# Minibinder design review: a Neisseria ArsR family regulator

The binder covers a mostly helical surface on an ArsR family transcriptional regulator from Neisseria. That surface joins a helix near the target's N-terminus to one near its C-terminus, and mixes leucines and phenylalanines with charged side chains. All structures and binding outcomes here come from computation, not measurement.

Target sequence: MMEDLFAKCNEAVAFLKLLANTNRLAVLCTLLDQRRNVTELAEMTGLPQAATSSQLALLREAGLVNCEVRHRERLYYIADGRVSETIQLLHMFFCVNDNNINDNISD

Starting design, a 73-residue minibinder with four helices: SFSKKDQKILSIMDGMLEALAESGGDAKKAFEAFRRLMKENGITKKDVAKFFTKNPDILMEVVKRFVLIRMLN

A model of the two together, with the target as the first chain:
């Protein structure tokens, strides 16, 4: 029987592996402040649209992002508060002139 | 070897992670502790950014501990 601690450690490792990719981290950072479609995400990250779609599919399968359909387009958003918190942590470490750290992680 | 400034940064990271653990995984309390400890130790955001740029293995360890504490609570 697997202990609950080991199950949570495995989940934490899987979560970290999802974030330990430059392309995925870039996509998630552009979603911190608003919902965006794949075209916007590709433009903001500099990734090809096909690569952006592949990253979004991986993140959606893992439950870290989700999408809503509005006016015949898919708008993606962060669906996991742990992602927002982790990215805010990194933002606090690296952004020296930034006052846009969202202290409100409500929802 | 770590300078005195670097040692302060390491202690600030430990204090932040302790606040996260003591609060039962409350990220807002951890961020508040981080900001307070930075001010108390005279450490700037530029100091932290330089430290983690020089020490990416330590950055990864701090992030791993943050996530693990958050998920175990």
């Amino acid at each position: 029987m697997m202990e609950d601690l080991f199950a949570k450690c495995n989940e934490a490792v899987a979560f970290l592996k999802l974030l330990a990719n430059t392309n995925r981290l870039a996509v998630l950072c552009t979603l911190l402040d608003q919902r965006r479609n794949v075209t916007e995400l590709a433009e903001m990250t500099g990734l090809p649209q096909a690569a952006t779609s592949s990253q979004l599919a991986l993140l959606r399968e893992a439950g870290l992002v989700n999408c809503e359909v509005r006016h015949r387009e898919r708008l993606y958003y962060i669906a996991d508060g742990r992602v927002s918190e982790t990215i805010q942590l990194l933002h606090m470490f690296f952004c020296v002139n930034d006052n846009n750290i969202n202290d409100n992680i409500s929802d | 070897s770590f300078s005195k400034k670097d040692q302060k940064i390491l202690s600030i990271m430990d204090g932040m992670l302790e606040a996260l653990a003591e609060s039962g995984g409350d990220a807002k309390k951890a961020f508040e502790a981080f900001r307070r400890l930075m001010k108390e130790n005279g450490i700037t955001k530029k100091d932290v950014a330089k430290f983690f740029t020089k020490n990416p293995d330590i950055l990864m360890e701090v992030v791993k501990r943050f996530v693990l504490i958050r998920m175990l609570n």

Each step edits the binder, beginning from the running best, and is compared with it.

## 1. Phenylalanine 66 to glutamine

Assuming the binder acquires phenylalanine 66 to glutamine, the predicted complex is far less stable. The helix 4 ring lies against target Glu85 and Leu89, whereas the variant finds no reliable placement. This design seems to depend on that nonpolar cover.

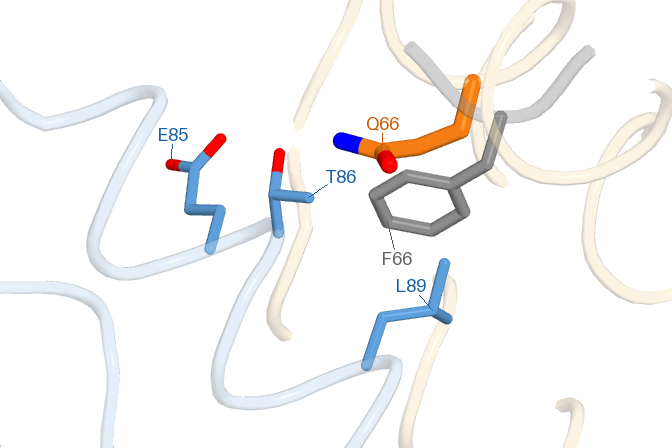
Phenylalanine 66 to glutamine, with the old side chain gray, the new one orange, and target Glu85, Thr86 and Leu89 blue. Dashes in these pictures mark polar contacts in a single prediction; the text follows the consensus of the predictions, so the two can differ.

## 2. Leucine 59 to glutamate

In a word, the prediction for leucine 59 to glutamate is worse. Leu59, in helix 4, rests on target Phe93 and Phe94; with glutamate, the binding arrangement becomes uncertain. Burying a charge against two aromatic rings is probably costly.

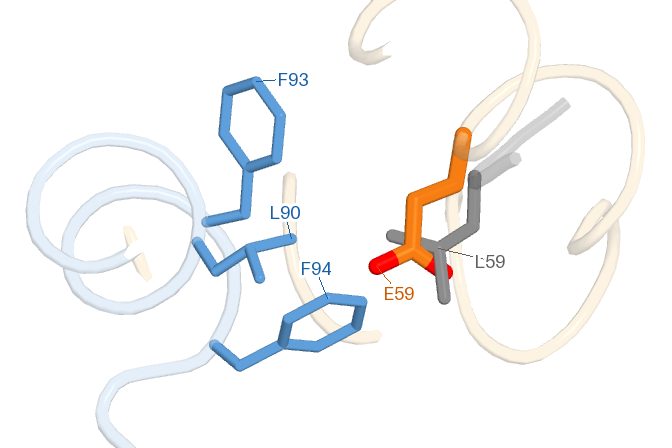
Leucine 59 to glutamate, with target Leu90, Phe93 and Phe94.

## 3. Methionine 13 to tryptophan, arginine 35 to alanine

With methionine 13 to tryptophan and arginine 35 to alanine, we'd expect weaker binding than the running best's. Met13 in helix 1 contacts target Phe93, while Arg35 in helix 2 only grazes target Met92. The variant yields no dependable complex. Tryptophan may crowd Phe93, but neither edit is tested alone.

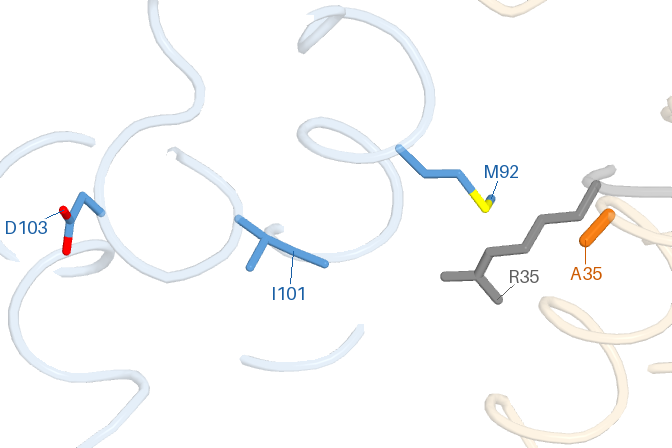
Arginine 35 to alanine, with target Met92, Ile101 and Asp103.

## 4. Alanine 49 to proline

Given alanine 49 to proline, the modelled complex is more stable. Ala49, in helix 3, touches target Phe94 and forms a backbone hydrogen bond with target Phe93. Proline, which has no amide hydrogen, keeps only the Phe94 contact. Its rigidity may help, though the contacts don't explain the gain. This becomes the running best.

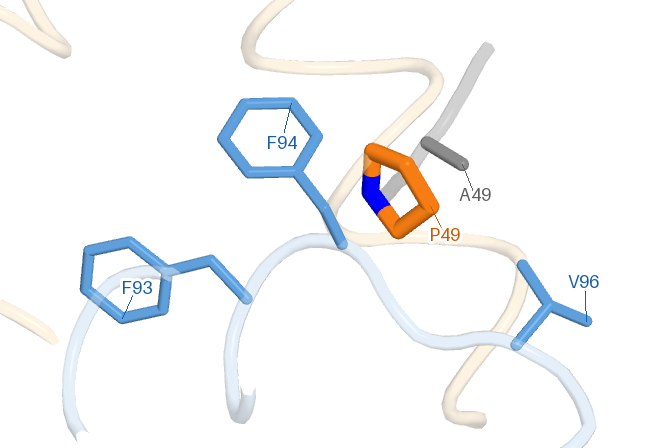
Alanine 49 to proline, with target Phe93, Phe94 and Val96.

## 5. Lysine 64 to glutamate

The computed verdict on lysine 64 to glutamate is neutral. Lys64 in helix 4 leans on target Leu16, which glutamate merely brushes. Charge appears to matter little here, and the edit is set aside.

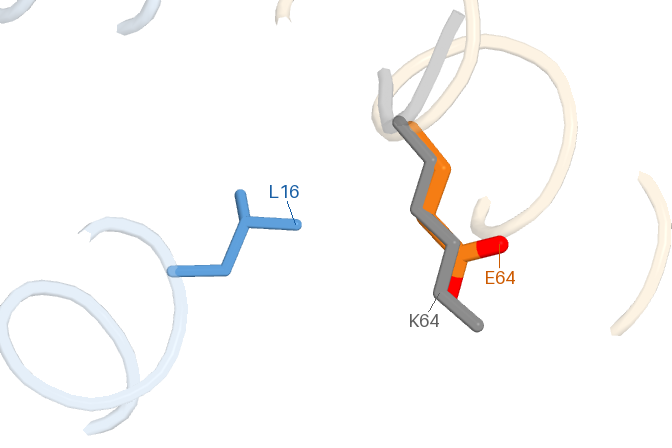
Lysine 64 to glutamate, with target Leu16.

## 6. Valine 63 to leucine

For valine 63 to leucine, expected binding is on par with the running best's. Valine, in helix 4, skims target Leu16, Thr86, Leu89 and Leu90. The longer leucine settles against Leu16 and Leu90, but that closer fit brings no clear gain and is not adopted.

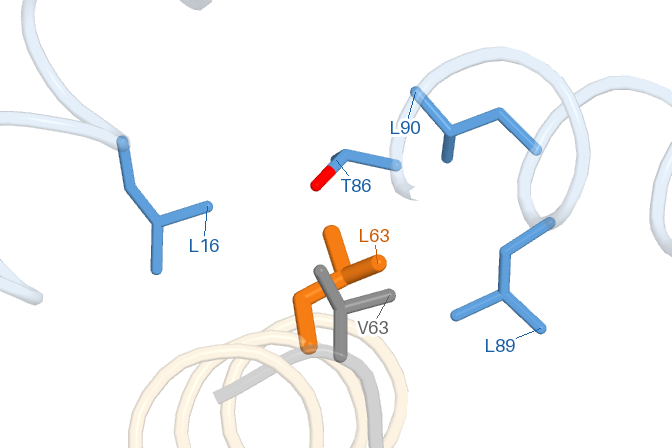
Valine 63 to leucine, with target Leu16, Thr86, Leu89 and Leu90.

## 7. Phenylalanine 31 to lysine, leucine 68 to valine

If the binder takes phenylalanine 31 to lysine and leucine 68 to valine, the predicted complex is less stable. Phe31 in helix 2 spans target Gln88, Leu89 and Met92; lysine retains only Met92. Position 68 in helix 4 still meets target Cys9, and binder Met16 gains target Phe93. The lost ring is the likelier cause, though it is not isolated.

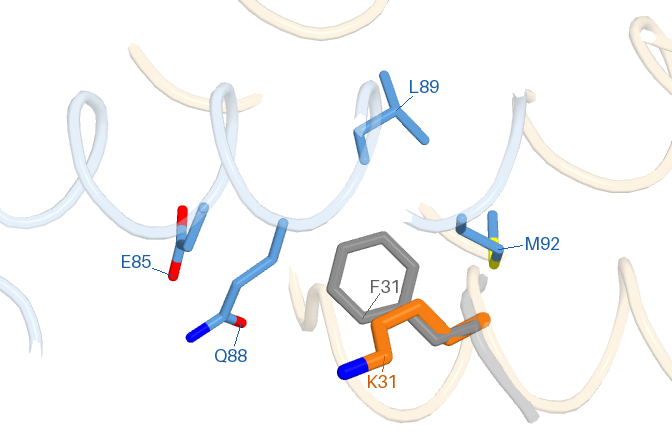
Phenylalanine 31 to lysine, with target Glu85, Gln88, Leu89 and Met92.

## 8. Methionine 71 to glutamine

Methionine 71 to glutamine is best summed up as neutral in the prediction. This helix 4 methionine lies against target Glu11, Ala12 and Arg82. Glutamine instead hydrogen-bonds to Glu11 and Arg82 and touches target Lys8. Polar bonds apparently offset the lost packing, and methionine stays.

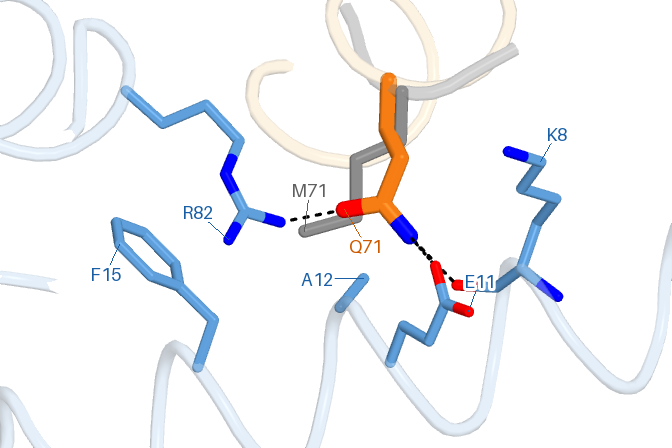
Methionine 71 to glutamine, with target Lys8, Glu11, Ala12, Phe15 and Arg82.

## 9. Arginine 70 to lysine

The arginine 70 to lysine variant is expected to bind about as well as the running best. Lysine preserves the salt bridge from helix 4 to target Glu85, while giving up arginine's packing against it. Either positive side chain seems adequate, and arginine remains.

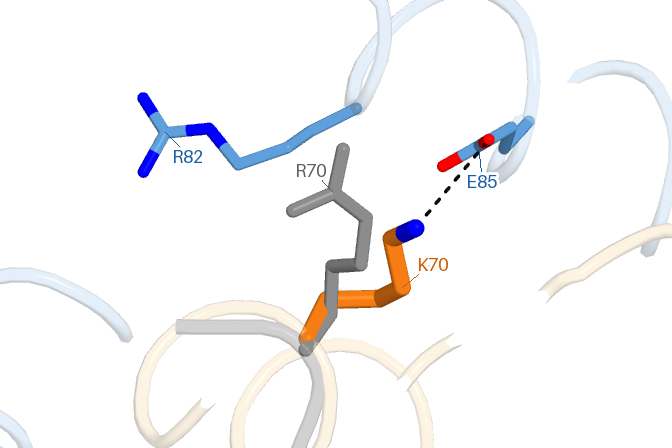
Arginine 70 to lysine, with target Arg82 and Glu85.

## 10. Alanine 27 to phenylalanine

Once the binder has alanine 27 to phenylalanine, the computed complex is less stable. Both side chains reach target Glu85 from helix 2, but binder Met71 now loses target Arg82. The bulky ring finds no new partner and may nudge the binder out of position.

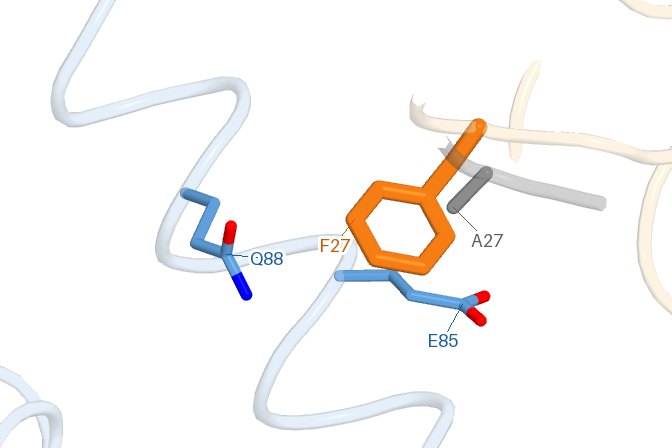
Alanine 27 to phenylalanine, with target Glu85 and Gln88.

## 11. Phenylalanine 66 to tryptophan

One word for the predicted effect of phenylalanine 66 to tryptophan is worse. The larger ring keeps target Leu89 but leaves target Glu85, while binder Met16 picks up target Phe93. Shape evidently matters here beyond being aromatic.

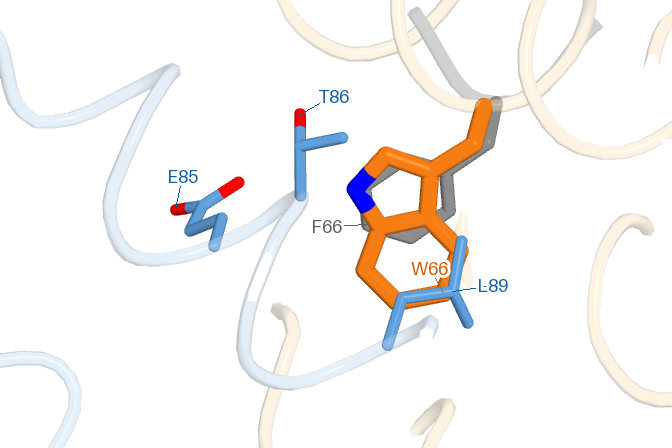
Phenylalanine 66 to tryptophan, with target Glu85, Thr86 and Leu89.

## 12. Alanine 27 to glutamate, phenylalanine 34 to leucine

For alanine 27 to glutamate with phenylalanine 34 to leucine, we'd expect far weaker binding. In helix 2, Ala27 adjoins target Glu85 and Phe34 covers target Met92 and Phe93. The variant cannot be placed with confidence. Repulsion between glutamates and poorer coverage by leucine are both plausible, and cannot be separated.

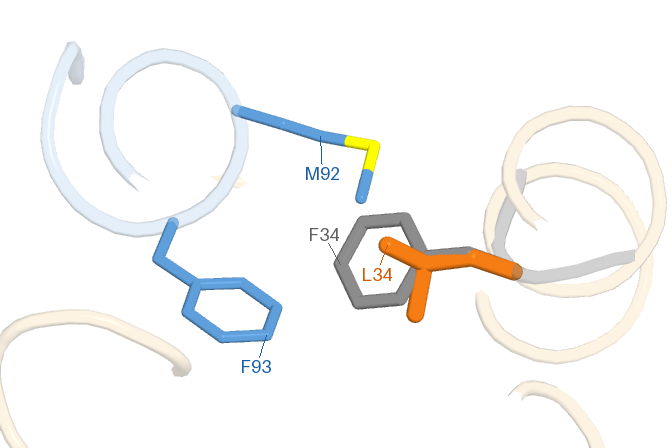
Phenylalanine 34 to leucine, with the variant laid onto the earlier design's pose beside target Met92 and Phe93.

## 13. Valine 67 to alanine

Assuming valine 67 to alanine is made, the modelled complex is less stable. Val67 in helix 4 nestles among target Ala12, Phe15 and Leu16, whereas alanine reaches only Phe15. The smaller side chain probably leaves a nonpolar gap.

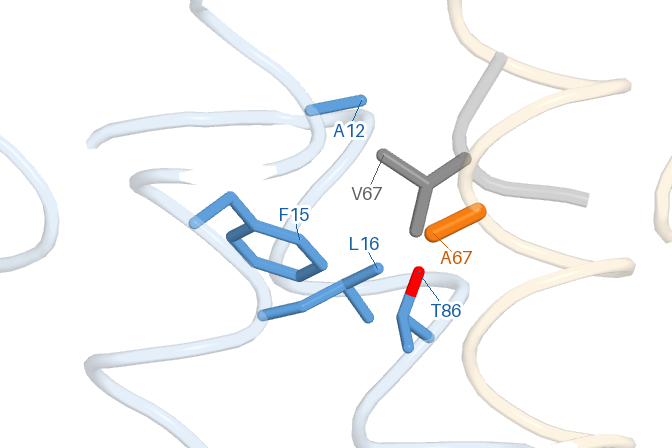
Valine 67 to alanine, with target Ala12, Phe15, Leu16 and Thr86.

## 14. Leucine 20 to glutamine

Put briefly, leucine 20 to glutamine is predicted to be better. Neither side chain makes lasting contact with the target from helix 1. Nearby binder Met16 gains target Phe93, but it also does so in steps 7 and 11, so the contacts leave this gain unexplained. Gln20 joins Pro49 in the running best.

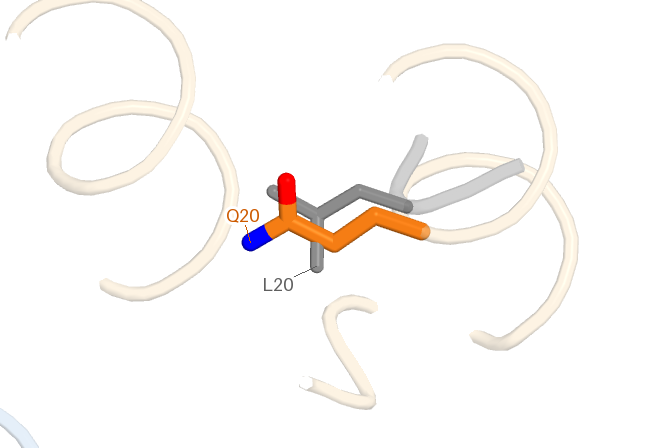
Leucine 20 to glutamine, with no target residue close enough to be drawn.

## 15. Valine 63 to leucine, lysine 64 to glutamate

With valine 63 to leucine and lysine 64 to glutamate together, we'd expect stronger binding than the running best's. Leu63 turns valine's glancing contacts into packing against target Leu16 and Leu90. Glu64 keeps lysine's contact with Leu16, and binder Met71 gains target Lys8. Each edit was neutral alone, before Gln20 arrived, so the benefit may lie in the pairing or the new background. Both are carried forward.

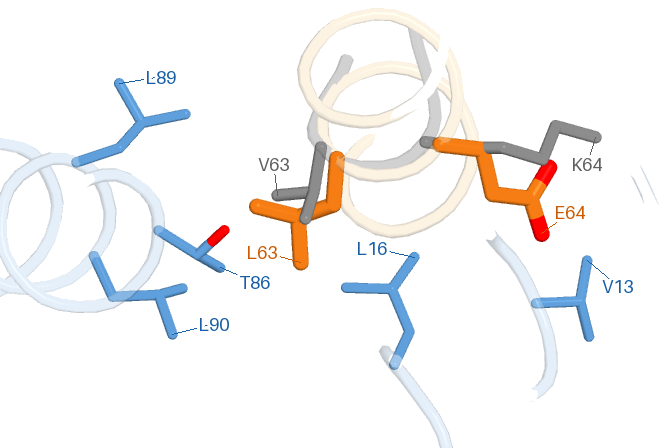
Valine 63 to leucine and lysine 64 to glutamate, with target Val13, Leu16, Thr86, Leu89 and Leu90.

## 16. Proline 49 to arginine, arginine 70 to leucine

Should the binder acquire proline 49 to arginine and arginine 70 to leucine, the predicted complex is less stable. Arg49 still touches target Phe94. Leu70 still meets target Arg82 and Glu85, but cannot form the salt bridge. Binder Met16 loses target Phe93, and contacts shift around binder Phe66 and Met71. The missing bridge is a reasonable suspect, though either edit could contribute.

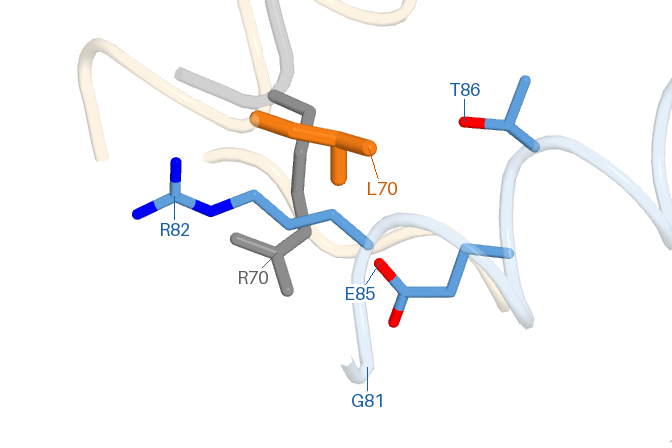
Arginine 70 to leucine, with target Gly81, Arg82, Glu85 and Thr86.

## 17. Glutamate 32 to aspartate, phenylalanine 66 to glutamine

The modelled verdict on glutamate 32 to aspartate with phenylalanine 66 to glutamine is neutral. Position 32 in helix 2 has no lasting target contact either way. Gln66 keeps target Leu89 and hydrogen-bonds to target Glu85 instead of packing against it. Binder Leu59, Met60 and Leu63 gain target Leu90, Leu16 and Leu89, respectively. The contrast with step 1 suggests that the accumulated edits, or Asp32, make the ring dispensable. Neither edit is kept.

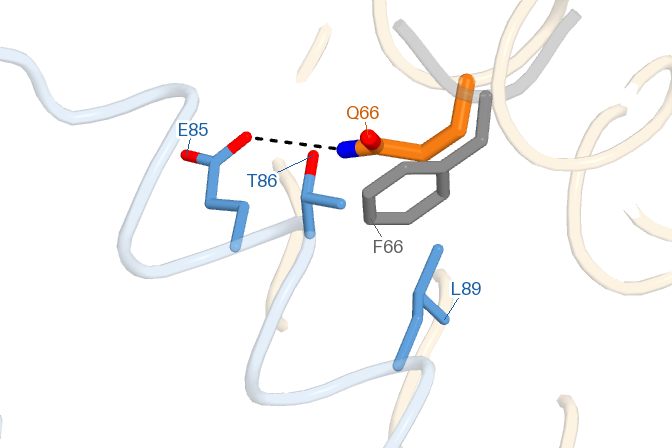
Phenylalanine 66 to glutamine, with target Glu85, Thr86 and Leu89.

## 18. Proline 49 to methionine

For proline 49 to methionine, expected binding matches the running best's. Methionine keeps target Phe94, adds target Val96 and restores the backbone hydrogen bond with target Phe93. Binder Met60 gains target Leu16, while binder Met16 loses Phe93. Proline is apparently not uniquely suited here, but it stays.

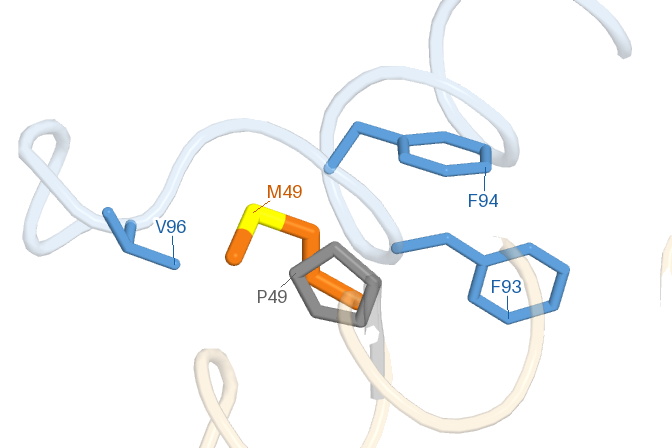
Proline 49 to methionine, with target Phe93, Phe94 and Val96.

## 19. Phenylalanine 34 to methionine

Given phenylalanine 34 to methionine, the computed complex is about as stable as before. Methionine covers target Met92 and Phe93 as the ring does, although binder Met16 loses Phe93. A long, flexible nonpolar chain seems sufficient. The edit is not adopted.

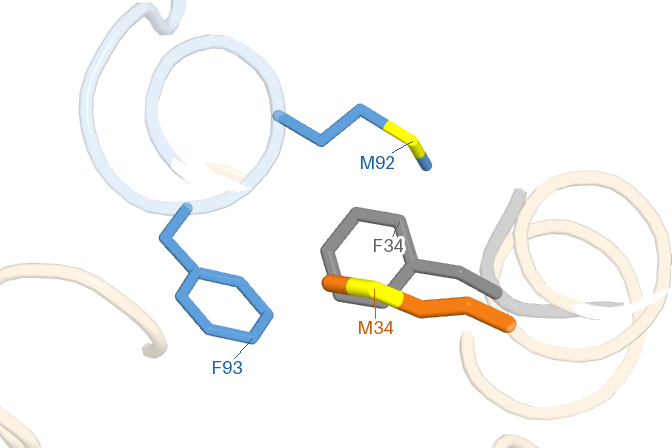
Phenylalanine 34 to methionine, with target Met92 and Phe93.

## The final design and what the target wants

The overall best comes from step 15 and carries leucine 20 to glutamine, alanine 49 to proline, valine 63 to leucine and lysine 64 to glutamate. It is predicted to bind far better than the start, with a confidently modelled interface.

Final sequence: SFSKKDQKILSIMDGMLEAQAESGGDAKKAFEAFRRLMKENGITKKDVPKFFTKNPDILMEVLERFVLIRMLN

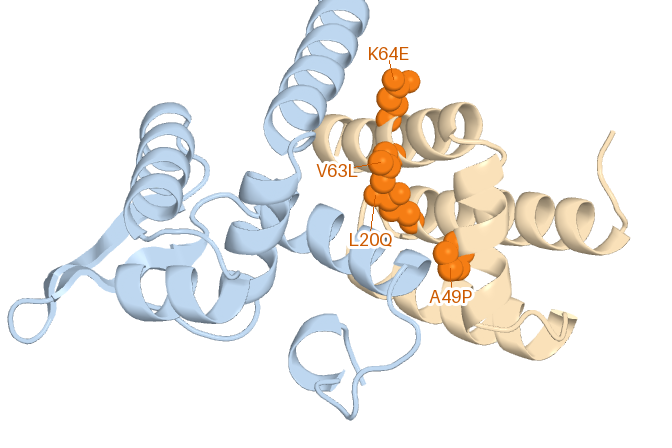
The whole final complex, with the target pale blue, the binder pale orange and side chains that differ from the start as orange spheres.

The predictions favor a nonpolar enclosure around target Phe93 and Phe94, built from binder Met13, Met16, Phe34, Val48, Pro49, Phe52, Leu59 and Val62. Methionine can substitute at 34 or 49. Binder Phe31 covers target Leu89 and Met92, Val67 fills the space by target Ala12, Phe15 and Leu16, and Leu63 bridges target Leu16 and Leu90. Leu63 is favored together with Glu64, as is glutamine at 20, away from the interface.

Around target Glu85, the predictions favor a small residue at binder position 27, arginine or lysine at 70, and phenylalanine at 66, where glutamine is tolerated only in the later background with Asp32. Binder position 71 accepts methionine or glutamine beside target Glu11 and Arg82.

They disfavor a negative charge at binder position 59, oversized rings at 27 or 66, and shrinking 67. Less certainly, because these edits came in pairs, they argue against tryptophan at 13, glutamate at 27, lysine at 31 and losing the salt bridge at 70.